Designing an antibody against a DUF2283 protein

How can a binder cover a surface that is both oily and charged? This site, on a DUF2283 domain-containing protein from Sphingobacteriales, sets acidic side chains among aromatic and aliphatic ones, across several strands and an adjoining helix. Burying nonpolar surface is generally favorable, but taking a carboxylate out of water is costly unless it finds a partner.

The target sequence: MTESVIYHLETEDGVRSIKIKPINEVLPNGDHYATGIFDLSEGDVGLGQVIFDILTDEWEYNGVGELTQDQLFEIVSYIHKHKRDGE

The starting antibody Fv: VH: EVQLVESGGGLVQPGGSLRLSCAASGFTVLFRAIHWVRQSPGKGLEWVARISPGEGSTRYADSVKGRFTISADTSKNTAYLQMNSLRAEDTAIYYCSRLSLSSGRGFDYWGQGTLVTVSS VL: DIQMTQSPILLSASVGDRVTITCRASQDVNNRFAWYQQRTNGSPRLLIYSASSLASGVPSRFSGSRSGTDFTLTISSLQPEDEADYYCQQSRDGLITFGAGTKVEIK

Here is the predicted structure of the unmutated complex.
């Protein structure tokens, strides 16, 4: 995943559009590499970050607030499945 | 403010059981990995167990495997360590701690510890 | 299993001294390596992560370095509040091992 995507999260109150932004570093030779970090936002509201460890594929989430555990796990599952797309 | 508070330690005879609690505030328990680490004069710091975020997969040190169970209750924002078949060598201060991937898999917050004494 | 061998076990030094503590991993641990401080009656405190990165709120007199499987914690000018036990830790494969600790005393 090299570009931001909009994930459509179905909730009991309707669809929430969550922007998932991969954070990449630029190497000295100009190439990009994925950090394993993904910014989450909804409109102008930040929802925190999902962070994957590149060696162990463990993850964590540093946000507080508006995502339930099930909503978070759905988003994390999507990121996990697609994080290597476009590489 | 992130805090971790351990409780449930005490004196127990060999073969007995205790359940330790790790109450978390400032973050959600199954959004990050929670670990138990124990400390004794003879062995220093020794990793005991972890529960991973999400589905809550678990891992244990060989010295406690089959006797200890780590779990979490997200409604109480609390992790637990169930300790069965306790032995004298399990005597230690038990800490819960949060592993941080953004801090290079270091333990960035620790509780104050709870003492478990296993003695006849 | 990865063994972490710390040295020295006990170090006695004066305020202002440069202090060096070493830790050797029995296998390559990459940069999955941390240092902790534990003062008397306190909990462990993260000092250095990823071998050489300074944790938040830690004074700049602390530094970490790596040469292969040898890791070093340096205190450039020892202060009275640095009297503590120091532990190294590896976390390469999701298993975690600590060194036996180094006690730093002020003369």
């Amino acid at each position: 995943m090299t570009e931001s995507v909009i994930y459509h999260l179905e909730t009991e109150d309707g669809v929430r559009s969550i922007k998932i932004k991969p954070i990449n570093e630029v190497l000295p030779n100009g190439d990009h590499y994925a950090t394993g970090i993904f910014d989450l936002s909804e409109g102008d509201v930040g929802l925190g970050q999902v962070i994957f460890d590149i060696l162990t594929d463990e993850w964590e989430y540093n946000g507080v607030g508006e995502l339930t555990q099930d909503q978070l796990f759905e988003i994390v599952s999507y990121i996990h499945k697609h994080k290597r797309d476009g590489e | 403010e992130v805090q971790l508070v351990e409780s449930g330690g005490g004196l127990v005879q060999p073969g007995g059981s205790l359940r330790l609690s790790c109450a978390a505030s400032g973050f959600t328990v199954l959004f990050r990995a929670i670990h138990w680490v124990r400390q004794s004069p003879g062995k220093g710091l020794e990793w005991v167990a972890r529960i991973s975020p999400g589905e809550g997969s678990t891992r244990y040190a060989d010295s406690v495997k089959g006797r200890f169970t780590i779990s979490a209750d997200t409604s109480k924002n609390t992790a637990y360590l169930q300790m069965n078949s306790l032995r004298a060598e399990d005597t230690a201060i038990y800490y819960c701690s949060r592993l941080s991937l953004s801090s290079g898999r270091g333990f960035d917050y620790w509780g104050q510890g709870t003492l478990v004494t296993v003695s006849s | 299993d990865i063994q972490m061998t710390q040295s020295p076990i006990l170090l006695s030094a004066s305020v202002g001294d440069r202090v060096t503590i070493t830790c050797r991993a029995s296998q390559d641990v990459n940069n999955r390596f941390a240092w902790y401080q534990q003062r008397t009656n306190g909990s462990p405190r993260l000092l250095i992560y990823s071998a050489s990165s300074l944790a938040s709120g830690v004074p700049s007199r602390f530094s970490g370095s790596r040469s292969g499987t040898d890791f070093t914690l340096t205190i450039s000018s020892l202060q009275p509040e640095d009297e503590a036990d120091y532990y190294c830790q590896q976390s390469r494969d999701g298993l975690i091992t600590f060194g036996a600790g180094t006690k730093v005393e002020i003369k």

Every structure and outcome here is computed, and nothing has been measured. Numbering runs sequentially along each chain. Antibody residues are marked heavy or light, and all others belong to the target. Each design is made from and compared with the template, the best sequence so far, which is initially the starting Fv.

Design 1. Heavy G26 in CDR-H1 has no lasting target contact, while heavy G54 in CDR-H2 grazes W59 and F73. Do heavy G26L and G54V make the binder stick better? Prediction: no, they make binding much worse. Heavy L26 finds no partner, and heavy V54 rests against W59 and F73. Q69 trades its contact with heavy F31 for one with heavy L30. The added contacts do not explain the decline, though either glycine may permit a backbone shape that its loop needs.

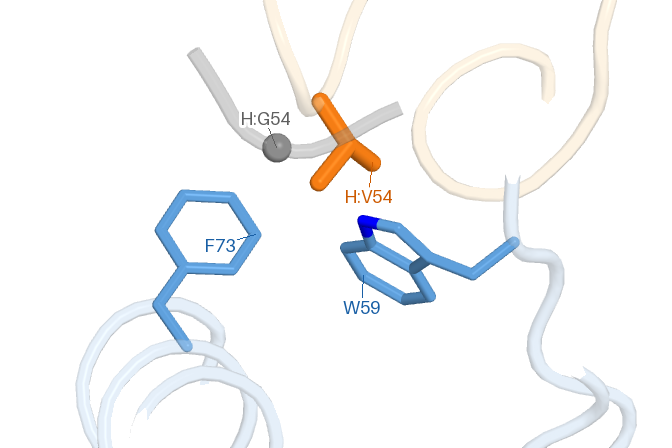
Heavy G54V beside W59 and F73, with the old side chain in gray, the new one in orange and target residues in blue. The close-ups each come from a single predicted structure, whose polar contacts are dashed; the description keeps to bonds found in a majority of the models.

Design 2. Heavy F31 in CDR-H1 forms a backbone-to-backbone hydrogen bond with Y61 and lies against Y61, Q69 and L72. Heavy G54 skims W59 and F73. Is binding better after heavy F31S and G54K, or not? Prediction: it is far worse. No reliable bound arrangement emerges. Serine probably cannot fill the space the ring occupied, although the lysine may share the blame.

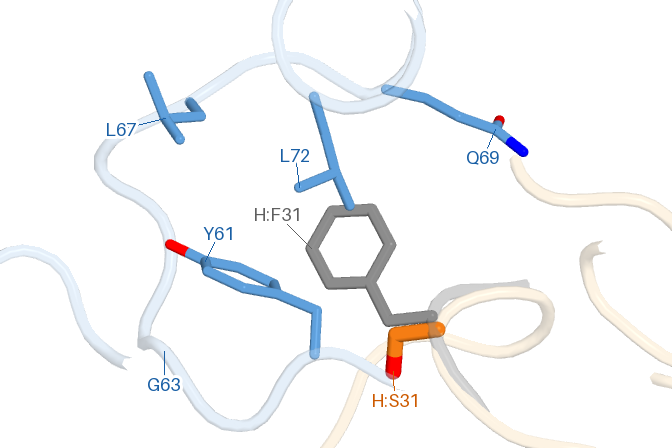
Heavy F31S with target Y61, Q69 and L72.

Design 3. Heavy R32 in CDR-H1 makes a salt bridge with E60 and also contacts N62, while heavy G54 sits at the edge of W59 and F73. Is the heavy R32W and G54K variant a stronger or weaker binder than the template? Prediction: weaker. Heavy W32 gives up the salt bridge but still meets E60 and N62, and it hydrogen bonds to the Y61 backbone. Heavy K54 only brushes W59, and heavy F31 gains F73. The cost could lie in the lost charge pair, the bulky indole or the lost glycine.

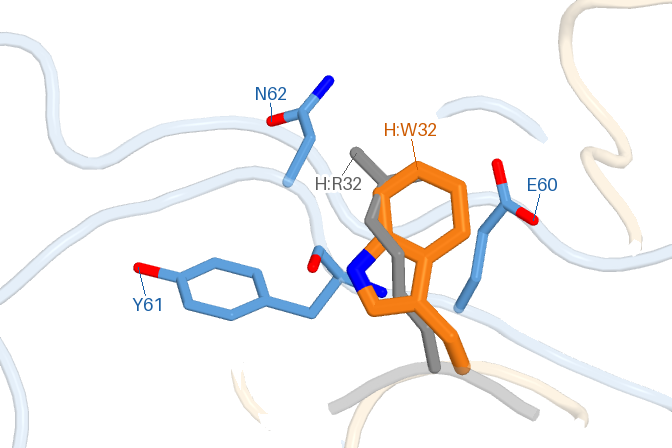
Heavy R32W with target E60, Y61 and N62.

Design 4. Heavy R50 in CDR-H2 forms a salt bridge with E58, and heavy S100 in CDR-H3 lightly touches E60. How does binding shift, if at all, with heavy R50Q and S100Y? Prediction: it shifts sharply downward. The placement of the antibody becomes uncertain. Glutamine cannot balance the charge of E58, and tyrosine may be too large for the serine's place, so either could be responsible.

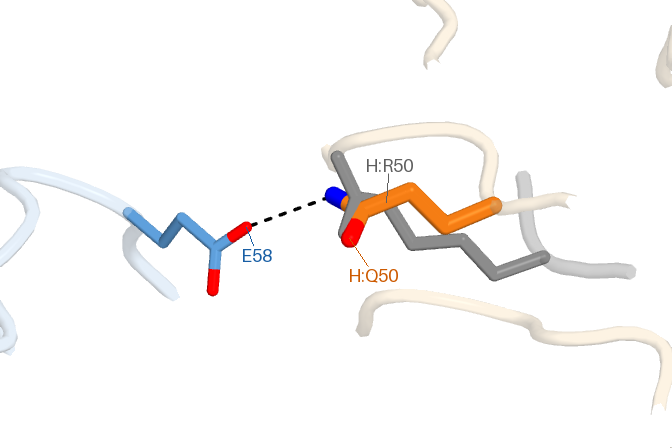
Heavy R50Q with target E58.

Design 5. Heavy L30 in CDR-H1 makes glancing contact with W59 and Q69, as heavy S100 does with E60. Do heavy L30F and S100M help the binder hold the target? Prediction: no, they make binding much worse. There is no trustworthy complex to inspect. Both replacements add bulk, so crowding is plausible, and position 100 has now been enlarged in both of the latest designs.

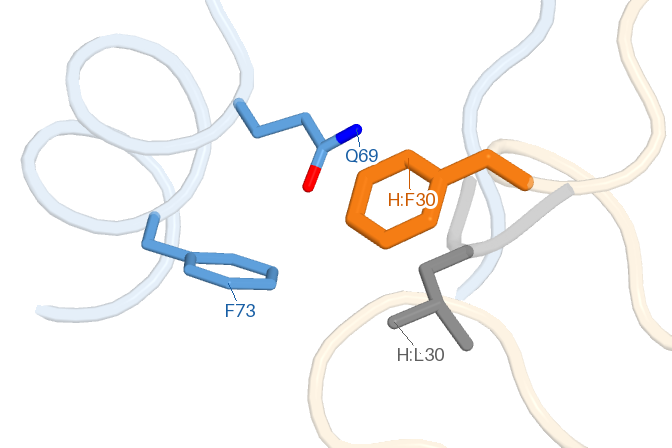
Heavy L30F with target Q69 and F73.

Design 6. Heavy F31 contacts Y61, Q69 and L72, and heavy R32 pairs with E60 and touches N62. Is binding better after heavy F31Y and R32F, or not? Prediction: better, yes. Heavy Y31 keeps the backbone hydrogen bond and the old contacts while also reaching F73. Heavy F32 lies against E60, Y61 and N62, and heavy L30 settles onto Q69 and F73. A closer fit over strand and helix seems to outweigh the lost salt bridge, though neither replacement can be credited alone. Both carry forward into the new template.

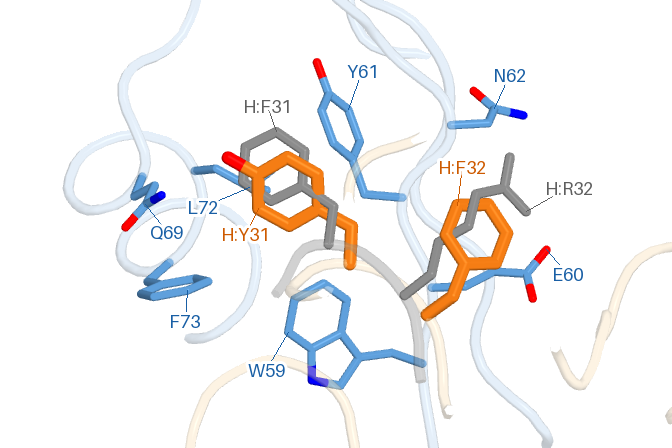
Heavy F31Y and R32F with target E60, Y61, N62, Q69, L72 and F73.

Design 7. Heavy L99 in CDR-H3 is in marginal contact with E58 and E60, and light G94 in CDR-L3 with T56. Is the heavy L99D and light G94K variant stronger or weaker than the template? Prediction: much weaker. The model cannot settle on a binding position. Aspartate near these glutamates probably brings repulsion, and lysine may strain a loop built around glycine.

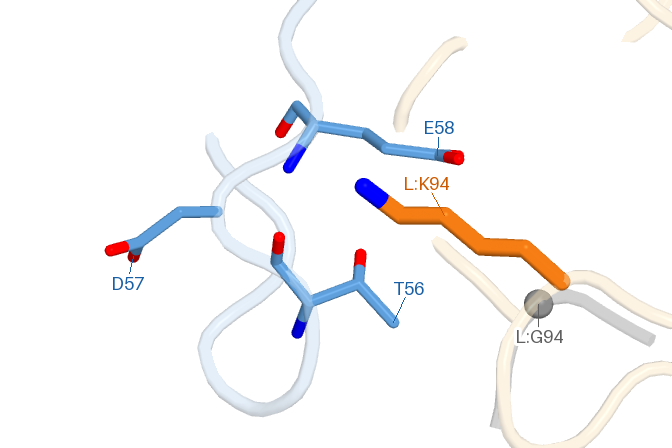
Light G94K, laid onto the template's pose, with target T56, D57 and E58.

Design 8. Heavy R105 in CDR-H3 forms salt bridges with D53 and E58. Light R32 in CDR-L1 also pairs with D53 and leans on L55. Which way does binding move, if at all, with heavy R105Q and light R32M? Prediction: it moves downward. Heavy Q105 retains just a hydrogen bond to D53, and light M32 has no persistent contact. Neutral side chains probably leave this acidic patch poorly compensated.

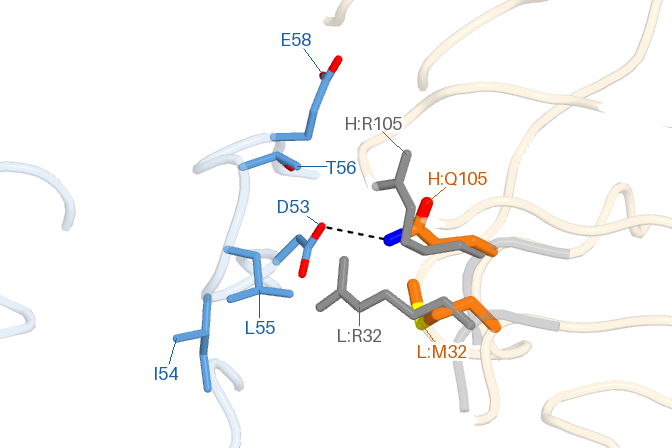
Heavy R105Q and light R32M with target D53, L55 and E58.

Design 9. Heavy L30 rests on Q69 and F73, and heavy R105 spans D53 and E58. Do heavy L30G and R105K make the binder stick better? Prediction: no, they make binding worse. Heavy G30 loses the helix contacts and merely grazes W59. Heavy K105 pairs with D53 but misses E58, which suggests that arginine's broad guanidinium group offers more than charge. Either loss could account for the result.

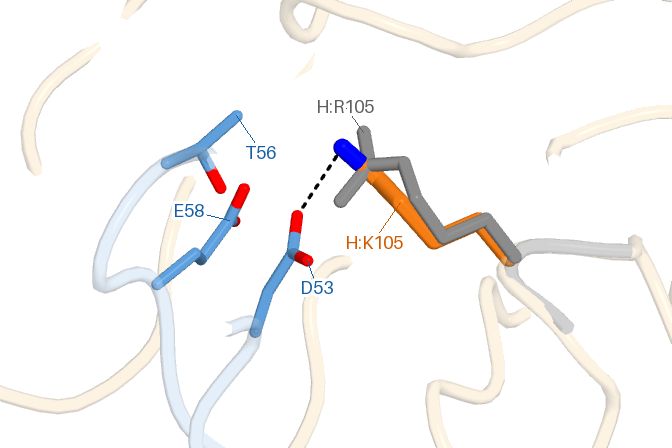
Heavy R105K with target D53 and E58.

Design 10. Heavy F32 contacts E60, Y61 and N62, while light D93 in CDR-L3 skims T56. Is binding better after heavy F32Y and light D93N, or not? Prediction: it is worse. Heavy Y32 keeps E60 and Y61 but loses N62, and light N93 only brushes L55 and T56. The added hydroxyl may displace the ring, but such small contact changes leave the cause unclear.

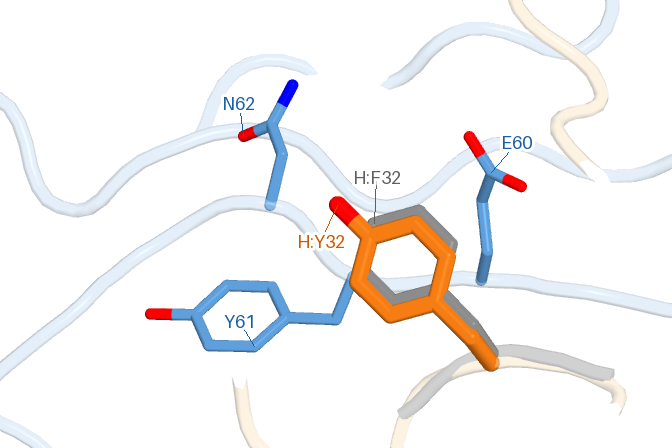
Heavy F32Y with target E60, Y61 and N62.

Design 11. Heavy L101 in CDR-H3 lies across I51, F52, D53, W59 and E60, and its backbone hydrogen bonds to E60. Heavy G54 grazes W59 and F73. Is the heavy G54S and L101V variant stronger or weaker than the template? Prediction: much weaker. Heavy V101 keeps the hydrogen bond but no longer reaches F52 or W59. New hydrogen bonds, from heavy S54 to W59 and heavy S100 to E60, do not make up the difference. Valine is probably too short, although every design that replaces heavy G54 has also fared poorly.

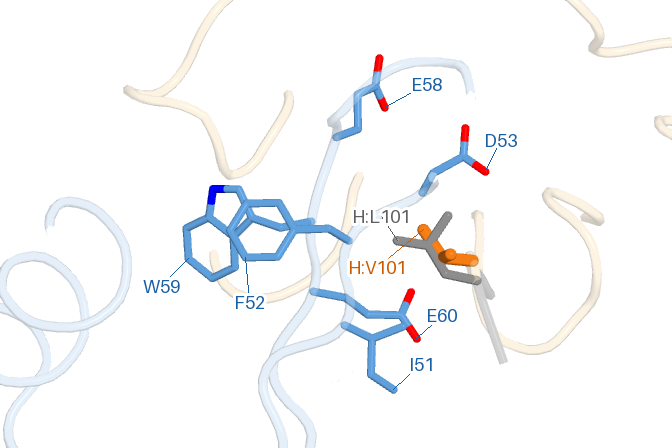
Heavy L101V with target I51, F52, D53, W59 and E60.

Design 12. Heavy Y31 covers Y61, Q69, L72 and F73, and heavy F32 covers E60, Y61 and N62. How does binding shift, if at all, with heavy Y31M and F32L? Prediction: it falls steeply. Heavy M31 keeps the backbone hydrogen bond but touches only Y61 and L72, and heavy L32 touches only E60. Heavy L30 also loses Q69 and F73. Nonpolar character alone appears insufficient here, perhaps because the broad rings help seat the whole loop.

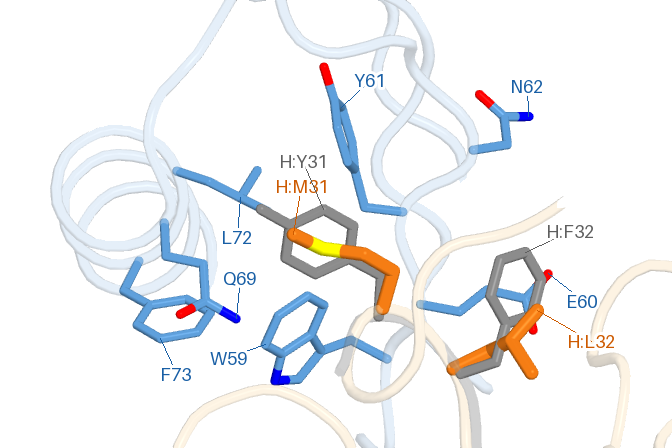
Heavy Y31M and F32L with target E60, Y61, N62, Q69, L72 and F73.

Design 13. Heavy L30 contacts Q69 and F73, while heavy S102 in CDR-H3 just reaches I51 and E60. Do heavy L30I and S102L tighten the binder's hold? Prediction: yes, they improve binding. Heavy I30 keeps Q69 but loses F73, and heavy L102 nestles against I37 and I51. Covering these isoleucines with a nonpolar side chain is the likelier source of the gain, though no design separates the replacements. Both enter the template.

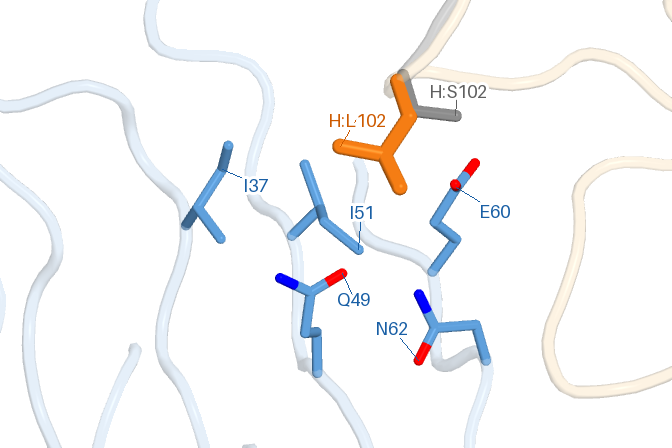
Heavy S102L with target I37 and I51.

Design 14. Heavy Y31 now lies against Y61, L72 and F73, and light R32 engages D53 and L55. Is binding better after heavy Y31G and light R32K, or not? Prediction: it is far worse. Heavy G31 keeps only the backbone hydrogen bond to Y61, and light K32 hardly reaches D53. Heavy T28 picks up Y61 and heavy I30 picks up L72, but heavy R50 loses its salt bridge with E58. Removing the ring and shortening the basic side chain together seem to unsettle the wider interface.

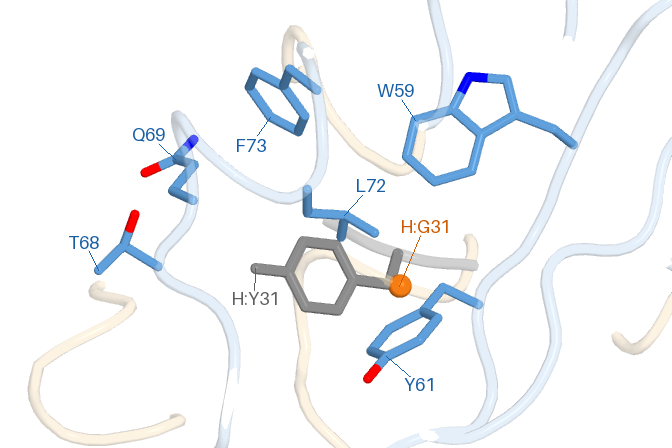
Heavy Y31G with target Y61, L72 and F73.

Design 15. Heavy L101 contacts I51, F52, D53, W59 and E60, and light R92 in CDR-L3 glances off T56. Is the heavy L101I and light R92W variant stronger or weaker than the template? Prediction: neither, it is about on par. Heavy I101 preserves leucine's contacts and backbone hydrogen bond, and light W92 meets L55 with no evident net benefit. Isoleucine seems to supply the reach that valine lacked. The template stays as it is.

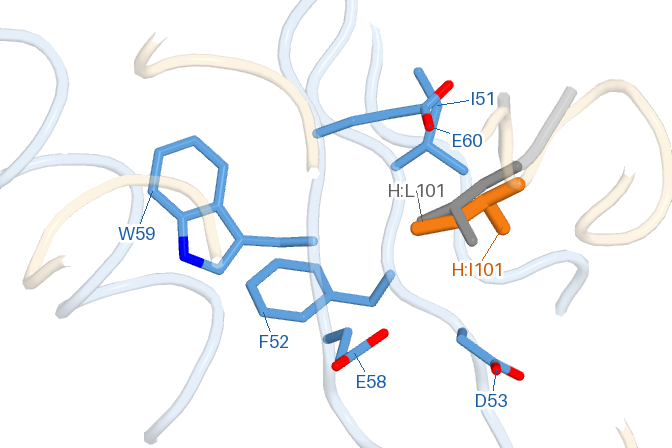
Heavy L101I with target I51, F52, D53, W59 and E60.

Design 16. Heavy F32 rests against E60, Y61 and N62, and heavy S100 brushes E60. Which way does binding move, if at all, with heavy F32M and S100R? Prediction: it moves downward. Heavy M32 retains only N62, while heavy R100 lies along E60 and forms a salt bridge with it. That new pair apparently cannot offset the lost ring, the added bulk at position 100, or both.

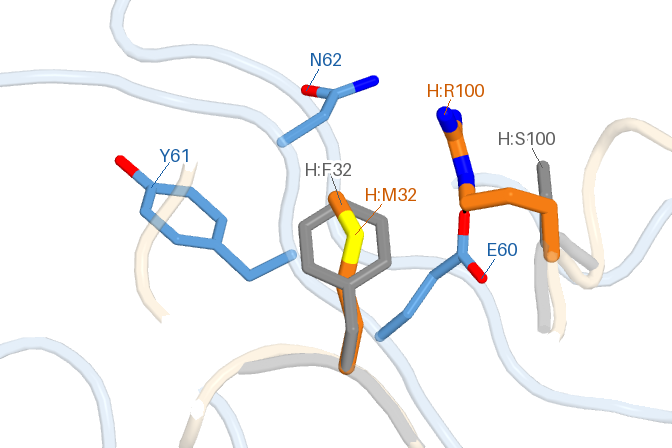
Heavy F32M and S100R with target E60, Y61 and N62.

The best overall is design 13, which carries heavy L30I, F31Y, R32F and S102L with the light chain unchanged. Its interface is modelled with confidence, and it is predicted to bind far better than the starting Fv.

The final sequence: VH: EVQLVESGGGLVQPGGSLRLSCAASGFTVIYFAIHWVRQSPGKGLEWVARISPGEGSTRYADSVKGRFTISADTSKNTAYLQMNSLRAEDTAIYYCSRLSLLSGRGFDYWGQGTLVTVSS VL: DIQMTQSPILLSASVGDRVTITCRASQDVNNRFAWYQQRTNGSPRLLIYSASSLASGVPSRFSGSRSGTDFTLTISSLQPEDEADYYCQQSRDGLITFGAGTKVEIK

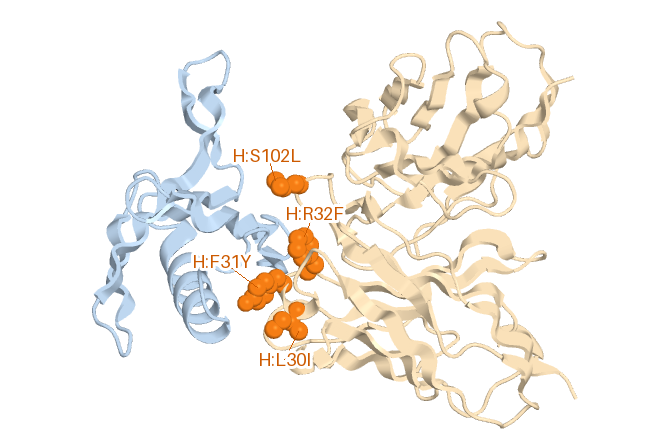
The whole final complex, with the target in pale blue, the binder in pale orange and the side chains that differ from the start as orange spheres.

What does this target want from a binder? Around Y61 and the helix, the predictions favor tyrosine at heavy 31, with its backbone bonded to Y61, phenylalanine at heavy 32, and an aliphatic residue at heavy 30 against Q69. On the strands they favor leucine or isoleucine at heavy 101, reaching F52 and W59, and leucine at heavy 102 over I37 and I51, while heavy P53 rests on W59. For D53 and E58 they favor arginines at heavy 50, heavy 105 and light 32. E60 appears not to need a salt bridge.

The predictions argue against giving up the CDR-H1 rings, exchanging those arginines even for lysine, shortening heavy 101, placing an acid at heavy 99, replacing heavy G54 or enlarging heavy S100. Because the replacements all come in pairs, each preference is an inference, firmest where several designs agree.